An antibody Fv against a bacterial N-acetyltransferase

The target was a bacterial N-acetyltransferase, with this sequence: MCFIAEENERILGFACSFAYRGGGVFKDTLETSVYLDPESKGRGLGSRLYETLFNHLGNESIHRVVVGIALPNEGSVALHRKFGFEDIGIFDEYAFYKDKFRSSLWMQKKMG

The binder began as this pair of antibody variable domains: VH: EVQLQQSGAELVKPGASVKLSCTASGFNIMRTYLHWVKQRPEKGLEWIGRIRPVDSDTKYDPKFQDKATITADTSSNTAYLQLSSLTSEDTAVYYCAGLHGKYLAYWGQGTTLTVSS VL: DIQMTQSPASLSASVGETVTITCRASGNIGSYFAWYQQKQGKSPQLLVYNANKLADGVPSRFSGSGSGTQYSLKINSLQPEDFGSYYCQHVYNYPRTFGGGTKLEIK

Here is the predicted structure of the unmutated complex.
């Protein structure tokens, strides 16, 4: 489930939902991802993408939504809080790329 | 630096299938489109098709609809071109290419496929 | 589907000459049009986009022109590094077809 903002095949941003850990016992939980092109950052695009995504998901029987946000990313954290996500915790320095260990903030939204 | 690194040369038998790869560095393939182009010896360029990896949307030239399958694995930042039921007509160099705007600005080095008959 | 008819198929010219390569689309493509250069043994490279815009690093002796169905690439004062093959492509819709190519050879 992806909603994509484009201009002449340049992707300005997207919001996607996908199965959390392949479904099974997690079938009622989705994970989401949001991307905004740096030159397309302005107030409103992330909110419009998430409005569209969550309006779509509101027609389904979804129980929880989770997201991992690579830190630092204050804009993404603020967007997710605006849409009702609450902080769950930080996976501290658990990923290694570009010569350093990276952290993520995990957040959860309760549906319905 | 943006780069597209393609898999090495392939020598295959008629009737077989092959899967060519194109790994991006310097950008995330989920944020753009990737195209595939065929060039037979001493022939011109032929557009095969393209993928939008974020949702796996594909388009093909009708000439390749039953020959080619384009896929992507976003976790490895890699696109694939699978060619089936190979014949001598499939002997060519295959390029992957990335967009700037609507135009093919970033090209891989090409993969030579030889179908021996 | 839109077909691209490129001419000439081959062209011999001397260093210092001016040459023109043409491409005709079978339908209006609204300047969604590019030229590519391919030197012997190398990958293609974007040369001109949007019909008349030079890609980064392309010398000003290259120029693209045209609109609608008729497009041209002009190379003023040909240099040794300009010899190779040239291809046009439309990007108006799908499929994104190429022209048949022009091989530019030293006379």
């Amino acid at each position: 489930m992806c909603f994509i903002a484009e201009e002449n095949e340049r992707i300005l941003g997207f919001a996607c939902s996908f199965a959390y850990r392949g479904g099974g016992v997690f079938k009622d939980t989705l994970e989401t991802s949001v991307y905004l092109d740096p030159e397309s950052k302005g107030r409103g695009l992330g909110s419009r993408l998430y409005e569209t995504l969550f309006n779509h998901l509101g027609n389904e029987s979804i129980h929880r939504v989770v997201v991992g946000i690579a830190l630092p990313n204050e804009g993404s954290v603020a967007l997710h809080r605006k849409f009702g996500f609450e902080d769950i915790g930080i996976f501290d320095e658990y990923a290694f790329y570009k010569d350093k260990f990276r952290s993520s903030l995990w957040m959860q939204k309760k549906m319905g | 630096e943006v780069q597209l690194q393609q898999s090495g040369a392939e020598l295959v038998k008629p009737g077989a299938s092959v899967k060519l790869s194109c790994t991006a560095s310097g950008f995330n393939i989920m944020r753009t489109y990737l195209h595939w182009v065929k060039q037979r010896p001493e022939k011109g360029l032929e557009w095969i098709g393209r993928i939008r990896p974020v949702d796996s949307d594909t388009k093909y030239d009708p000439k390749f609809q039953d020959k080619a399958t384009i896929t992507a694995d976003t976790s490895s930042n890699t696109a694939y071109l699978q060619l089936s039921s190979l014949t001598s007509e499939d002997t060519a160099v295959y390029y992957c290419a990335g967009l700037h705007g609507k135009y093919l600005a970033y090209w891989g080095q090409g993969t030579t496929l030889t179908v021996s008959s | 589907d839109i077909q691209m008819t490129q001419s000439p198929a081959s062209l011999s010219a001397s260093v210092g000459e001016t040459v023109t390569i043409t491409c005709r689309a079978s339908g209006n493509i609204g300047s969604y049009f590019a030229w590519y250069q391919q030197k012997q043994g190398k990958s293609p490279q974007l040369l001109v986009y949007n019909a008349n815009k030079l890609a980064d690093g392309v010398p000003s002796r290259f120029s693209g022109s045209g609109s609608g169905t008729q497009y041209s690439l002009k190379i003023n004062s040909l240099q040794p590094e300009d010899f190779g093959s040239y291809y046009c492509q439309h990007v108006y819709n799908y499929p994104r077809t190429f022209g048949g190519g022009t091989k530019l050879e030293i006379k």

The site comprised target strand residues C2, I4, E6, R10, I11, F14, C16 and Y35, with N8 and E9 in a loop. Numbering here is sequential along each chain and follows no antibody convention. Nothing was measured; all structures and outcomes were computational predictions.

For the first design, heavy-chain D55→S, the predicted strength of binding shrank sharply. The aspartate, in CDR-H2, had rested against target I4, and with serine the Fv could not be placed reliably. That modest contact did not explain so large a loss. The starting Fv remained the working design.

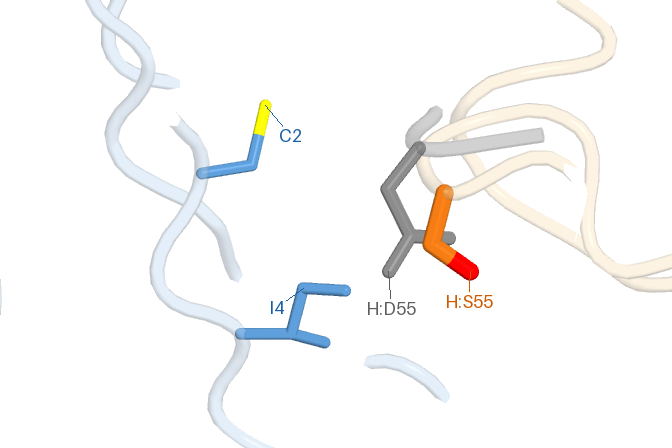
Heavy-chain D55→S near target C2 and I4, with the old side chain gray, the new one orange and target residues blue. Only one of the repeated predictions is pictured each time, with dashes for its possible hydrogen bonds; the description keeps to bonds found in a majority of the models.

If heavy-chain R31→W and V54→F were made together, binding would be compromised, according to the prediction. In CDR-H1, W31 kept the arginine's contact with target Y35, reached I11 and F14, and formed a backbone-to-backbone hydrogen bond with I11. In CDR-H2, F54 added target I11 to the valine's I4 and F14. However, heavy-chain M30 lost target F14 and heavy-chain D55 lost target I4, suggesting that the larger rings displaced useful neighbours. Neither substitution was kept.

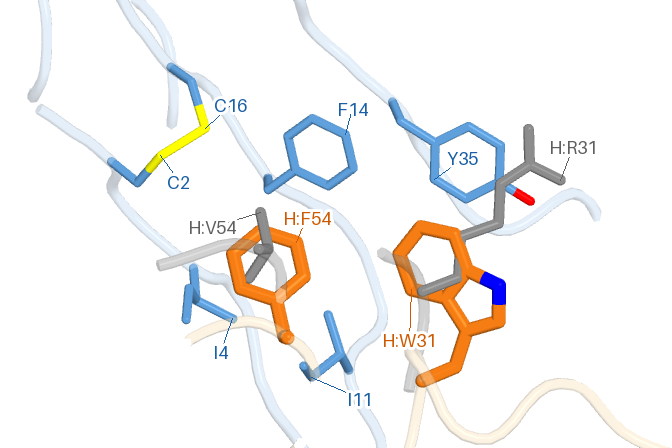
Heavy-chain R31→W and V54→F with target I4, I11, F14 and Y35.

On introducing heavy-chain Y33→R and K102→Y, we saw much looser predicted binding. Y33 in CDR-H1 had hydrogen-bonded to target E6 and lain against E6 and E9, while K102 in CDR-H3 had touched target N8 and E9. Arginine might seem suited to those glutamates, but no dependable complex emerged, and the pair was dropped.

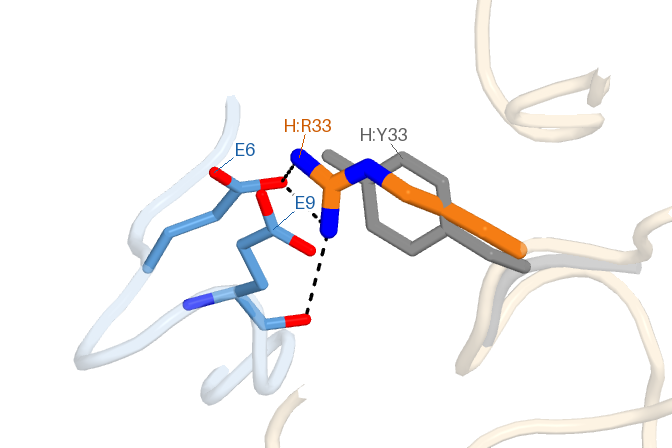
Heavy-chain Y33→R beside target E6 and E9.

Heavy-chain M30→L with G101→H, placed in the working design, seemed inconsequential for modelled binding. Leucine covered target F14 as methionine had, a conservative hydrophobic exchange. In CDR-H3, the glycine had only grazed target N8 and E9, whereas histidine leaned on R10. With no net benefit, the working design stood.

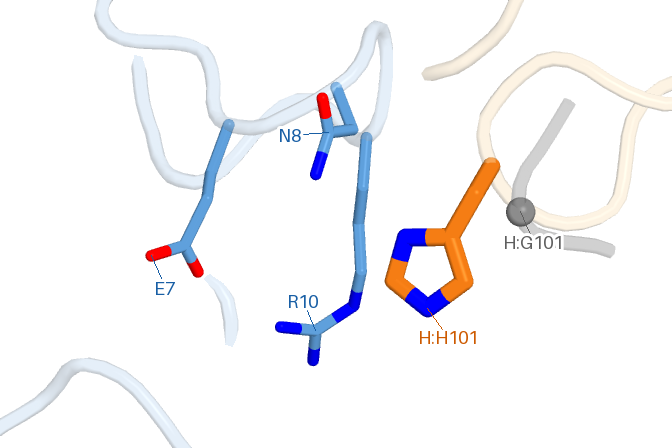
Heavy-chain G101→H near target E7, N8 and R10.

For the light-chain R96→N variant, the computed strength of binding grew. The CDR-L3 arginine had formed a salt bridge with target E9. Asparagine made no lasting target contact, but heavy-chain K102 took up a salt bridge to E9. Perhaps removing a competing positive charge let a better-placed partner engage. This became the working design.

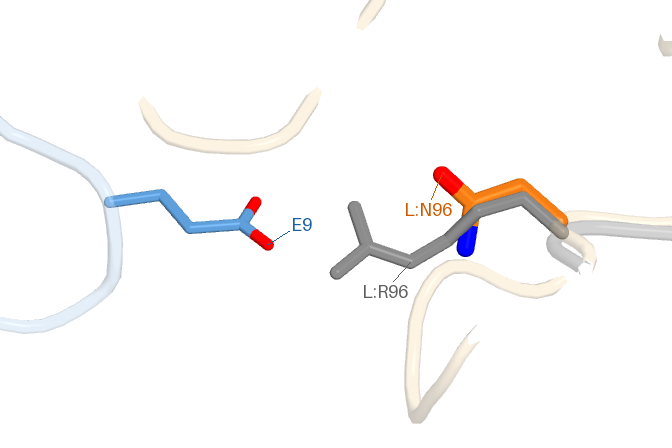
Light-chain R96→N beside target E9.

Were heavy-chain D55→F and K102→T made, binding would be expected to suffer badly. The pair removed both the aspartate against target I4 and the lysine that touched target N8 and now paired with E9, a charge threonine could not supply. No credible arrangement remained to show which loss mattered more, and both substitutions were discarded.

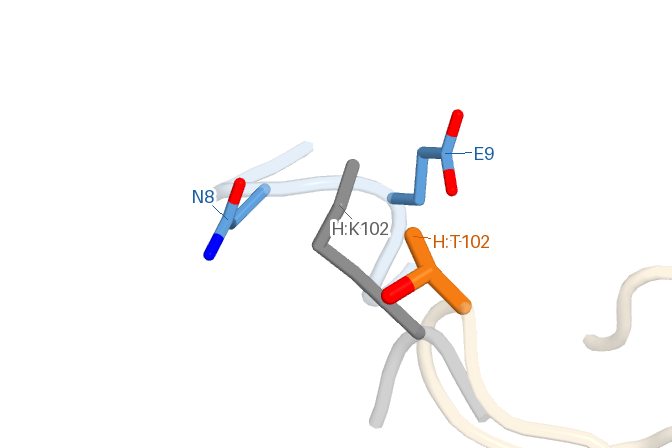
Heavy-chain K102→T, laid onto the earlier design's pose, with target N8 and E9.

When heavy-chain R31→V and G101→E were introduced, the prediction was tighter binding. Valine preserved the contact with target Y35 using a compact, uncharged side chain. Glutamate lay against target R10, where glycine had held no steady contact. Opposite charges may have helped, although no salt bridge appeared and neither substitution was tested alone. Both entered the working design.

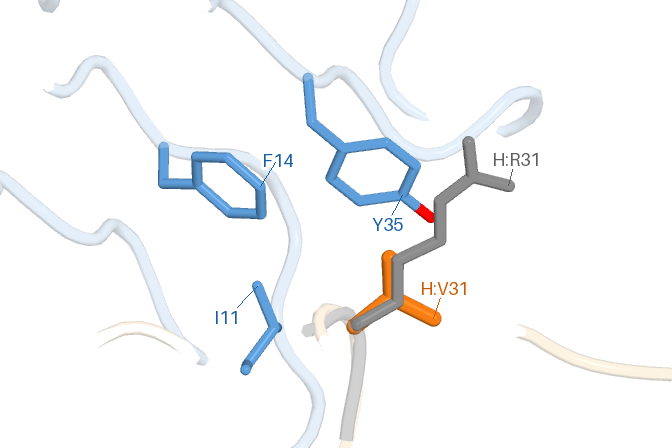
Heavy-chain R31→V with target I11, F14 and Y35.

In that background, heavy-chain R52→A with D55→Y appeared highly unfavorable to predicted binding. R52 in CDR-H2 had lain along target I4 and I11 while forming a salt bridge with E6, and heavy-chain D55 by now touched target C2 as well as I4. Alanine offered neither the reach nor the charge of arginine, a plausible contributor. The variant found no convincing position and was set aside.

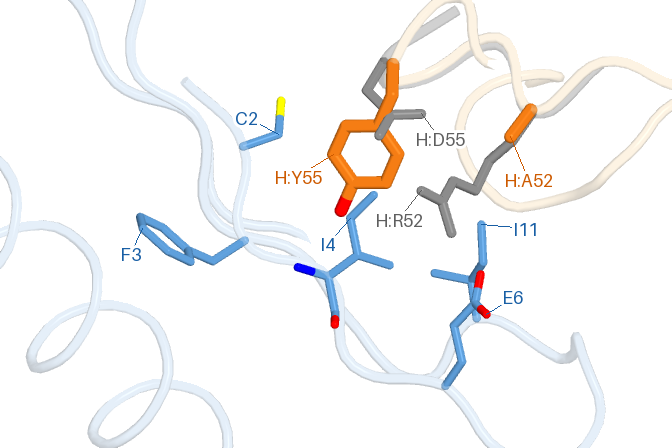
Heavy-chain R52→A and D55→Y, laid onto the earlier design's pose, with target C2, I4, E6 and I11.

For the design carrying heavy-chain Y33→L and L99→F, modelled binding strength fell steeply. The tyrosine had contacted target E6, E9 and I11, while L99 in CDR-H3 had merely brushed E9. Leucine could not reproduce the tyrosine's hydrogen bond to E6, though the added bulk of phenylalanine might also have hurt. The complex was too uncertain to interpret, and neither was retained.

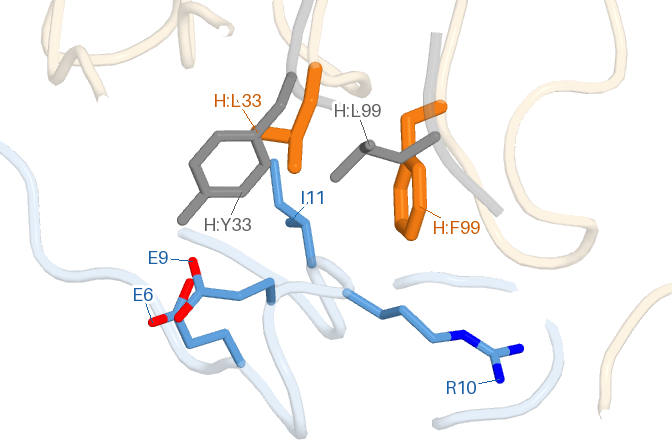
Heavy-chain Y33→L and L99→F with target E6, E9, R10 and I11.

If heavy-chain D55→W and E101→H were made, binding would probably be severely compromised, as computed. The aspartate had met target C2 and I4, and the glutamate had met target R10; their replacements gave no trustworthy pose and were rejected. Histidine had been tolerated at heavy-chain 101 earlier, in a different background, so suspicion fell more on the tryptophan.

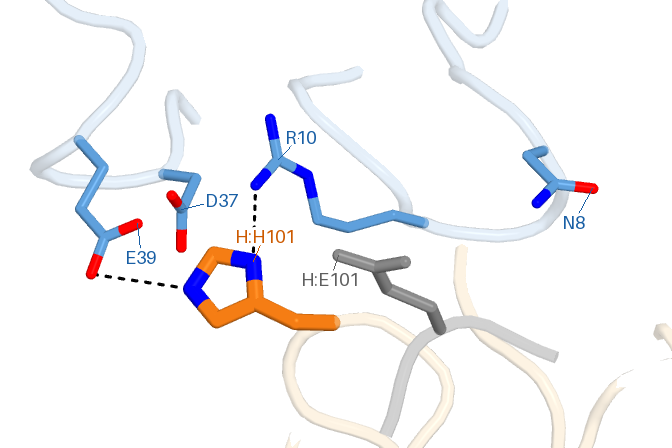
Heavy-chain E101→H near target N8, R10, D37 and E39.

With heavy-chain D55→E and L99→R introduced, we saw far looser binding in the prediction. Glutamate kept the charge beside target C2 and I4 but lengthened the side chain, and arginine put a positive charge where leucine had skimmed target E9. Both looked chemically reasonable, yet the Fv had no well-defined placement, leaving the cause unresolved. The working design was unchanged.

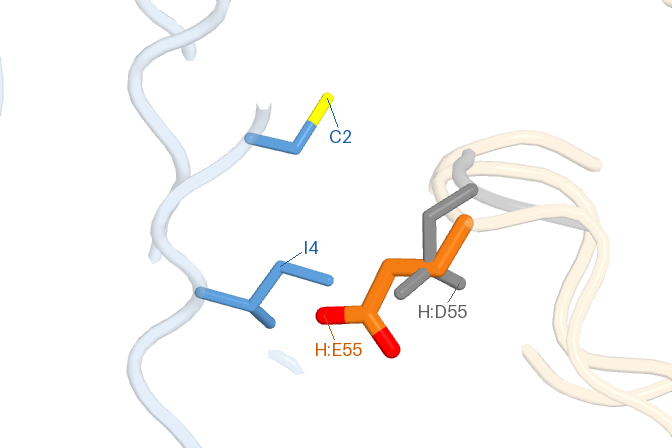
Heavy-chain D55→E, laid onto the earlier design's pose, with target C2 and I4.

Heavy-chain R52→H, placed alone in the working design, seemed strongly unfavorable to computed binding. Shorter and mostly neutral, histidine presumably could not both span target I4 and I11 and pair with E6 as arginine had. No reliable complex was obtained, and the arginine stayed.

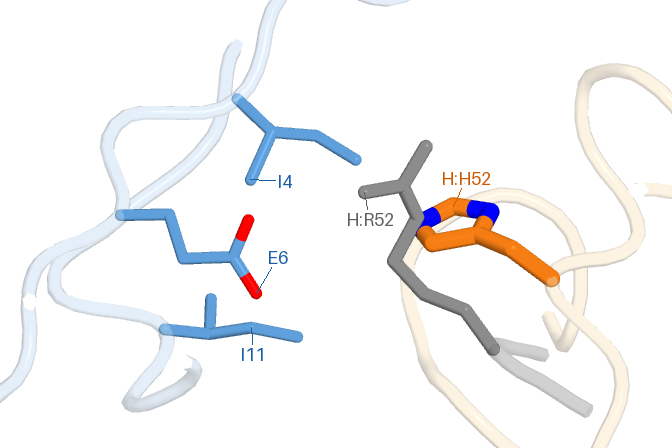
Heavy-chain R52→H with target I4, E6 and I11.

For the variant combining heavy-chain L99→I and light-chain Y94→K, predicted binding strength rose. Isoleucine settled against target E9, which leucine had scarcely reached. In CDR-L3, lysine replaced the tyrosine's hydrogen bond to E9 with a salt bridge, while heavy-chain K102 gave up its own. Closer packing, a better-placed charge or both could have been responsible, and the pair was carried forward.

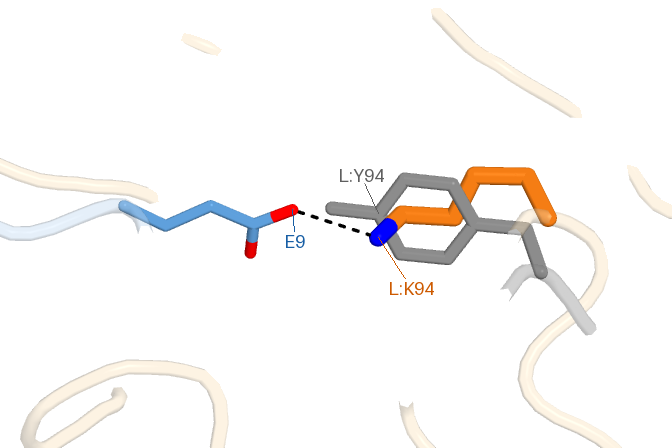
Light-chain Y94→K beside target E9.

If heavy-chain Y33→L and R52→F were made, binding would be expected to weaken drastically. Between them, the tyrosine and arginine had covered target I4, E9 and I11 and held E6 through a hydrogen bond and a salt bridge. Two nonpolar side chains could supply neither bond, which may be why the Fv found no dependable position. Neither substitution was adopted.

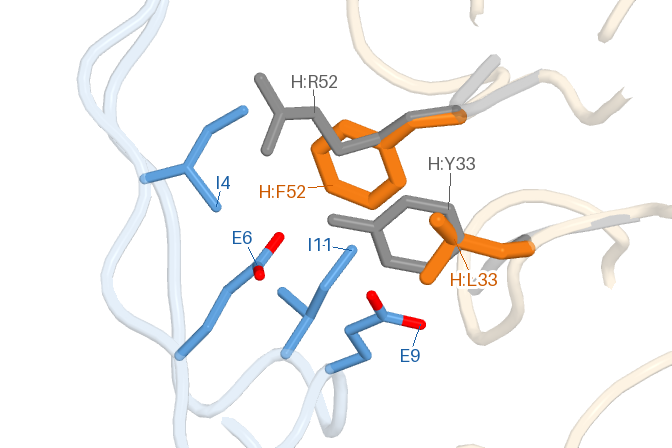
Heavy-chain Y33→L and R52→F, laid onto the earlier design's pose, with target I4, E6, E9 and I11.

On introducing light-chain Y32→E, we saw essentially steady predicted binding. The CDR-L1 tyrosine had hydrogen-bonded to target N8, which glutamate only brushed, so that bond apparently contributed little. The working design kept its tyrosine.

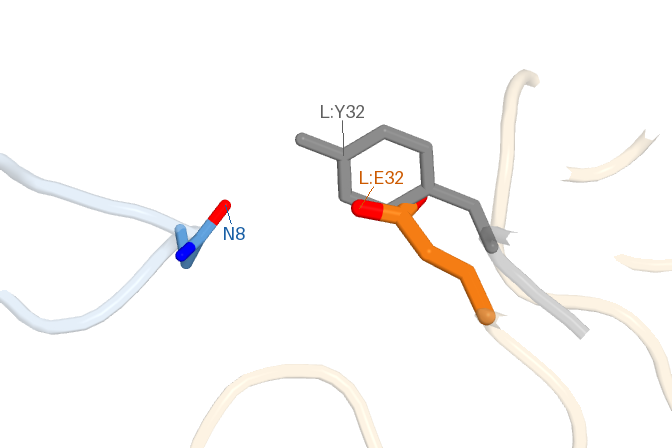
Light-chain Y32→E beside target N8.

The best design overall carried heavy-chain R31→V, L99→I and G101→E with light-chain Y94→K and R96→N. It was predicted to bind far better than the starting Fv, through a confidently modelled interface. Its sequences were: VH: EVQLQQSGAELVKPGASVKLSCTASGFNIMVTYLHWVKQRPEKGLEWIGRIRPVDSDTKYDPKFQDKATITADTSSNTAYLQLSSLTSEDTAVYYCAGIHEKYLAYWGQGTTLTVSS VL: DIQMTQSPASLSASVGETVTITCRASGNIGSYFAWYQQKQGKSPQLLVYNANKLADGVPSRFSGSGSGTQYSLKINSLQPEDFGSYYCQHVYNKPNTFGGGTKLEIK

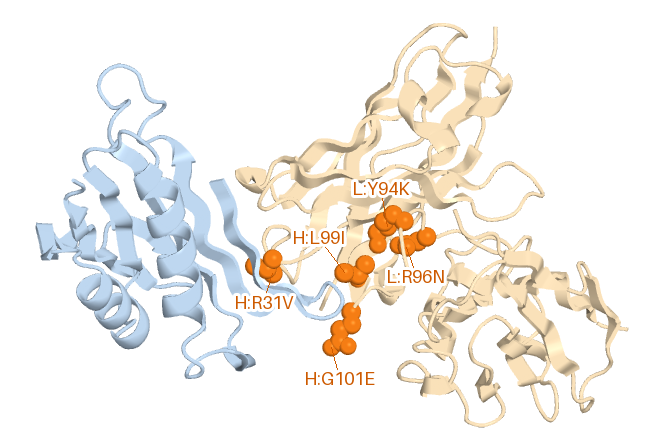
The whole final complex, with the target pale blue, the binder pale orange and the side chains that differ from the start as orange spheres.

Taken together, the predictions favored a binder that gave the target's two glutamates polar partners while covering the hydrophobic strand residues beside them. At target E6, that meant heavy-chain Y33, a ring able to hydrogen-bond, and heavy-chain R52, a long positive side chain that also lay along target I4 and I11. They also favored the short aspartate at heavy-chain 55, beside target C2 and I4. Every design that altered one of these three fared far worse, although only positions 52 and 55 were changed alone. Around target E9, the preferred combination was lysine at light-chain 94, isoleucine at heavy-chain 99 and a neutral asparagine at light-chain 96, with heavy-chain K102 retained against target N8 and E9.

Elsewhere, the predictions favored modest hydrophobic side chains at heavy-chain 30, 31 and 54, over target F14, Y35 and I4, along with glutamate at heavy-chain 101 next to target R10. Heavy-chain 30 and light-chain 32 tolerated the replacements tried. Besides disturbing the core trio, the thing to avoid was placing large aromatic rings at heavy-chain 31 and 54 together, which added contacts of their own while their neighbours lost theirs.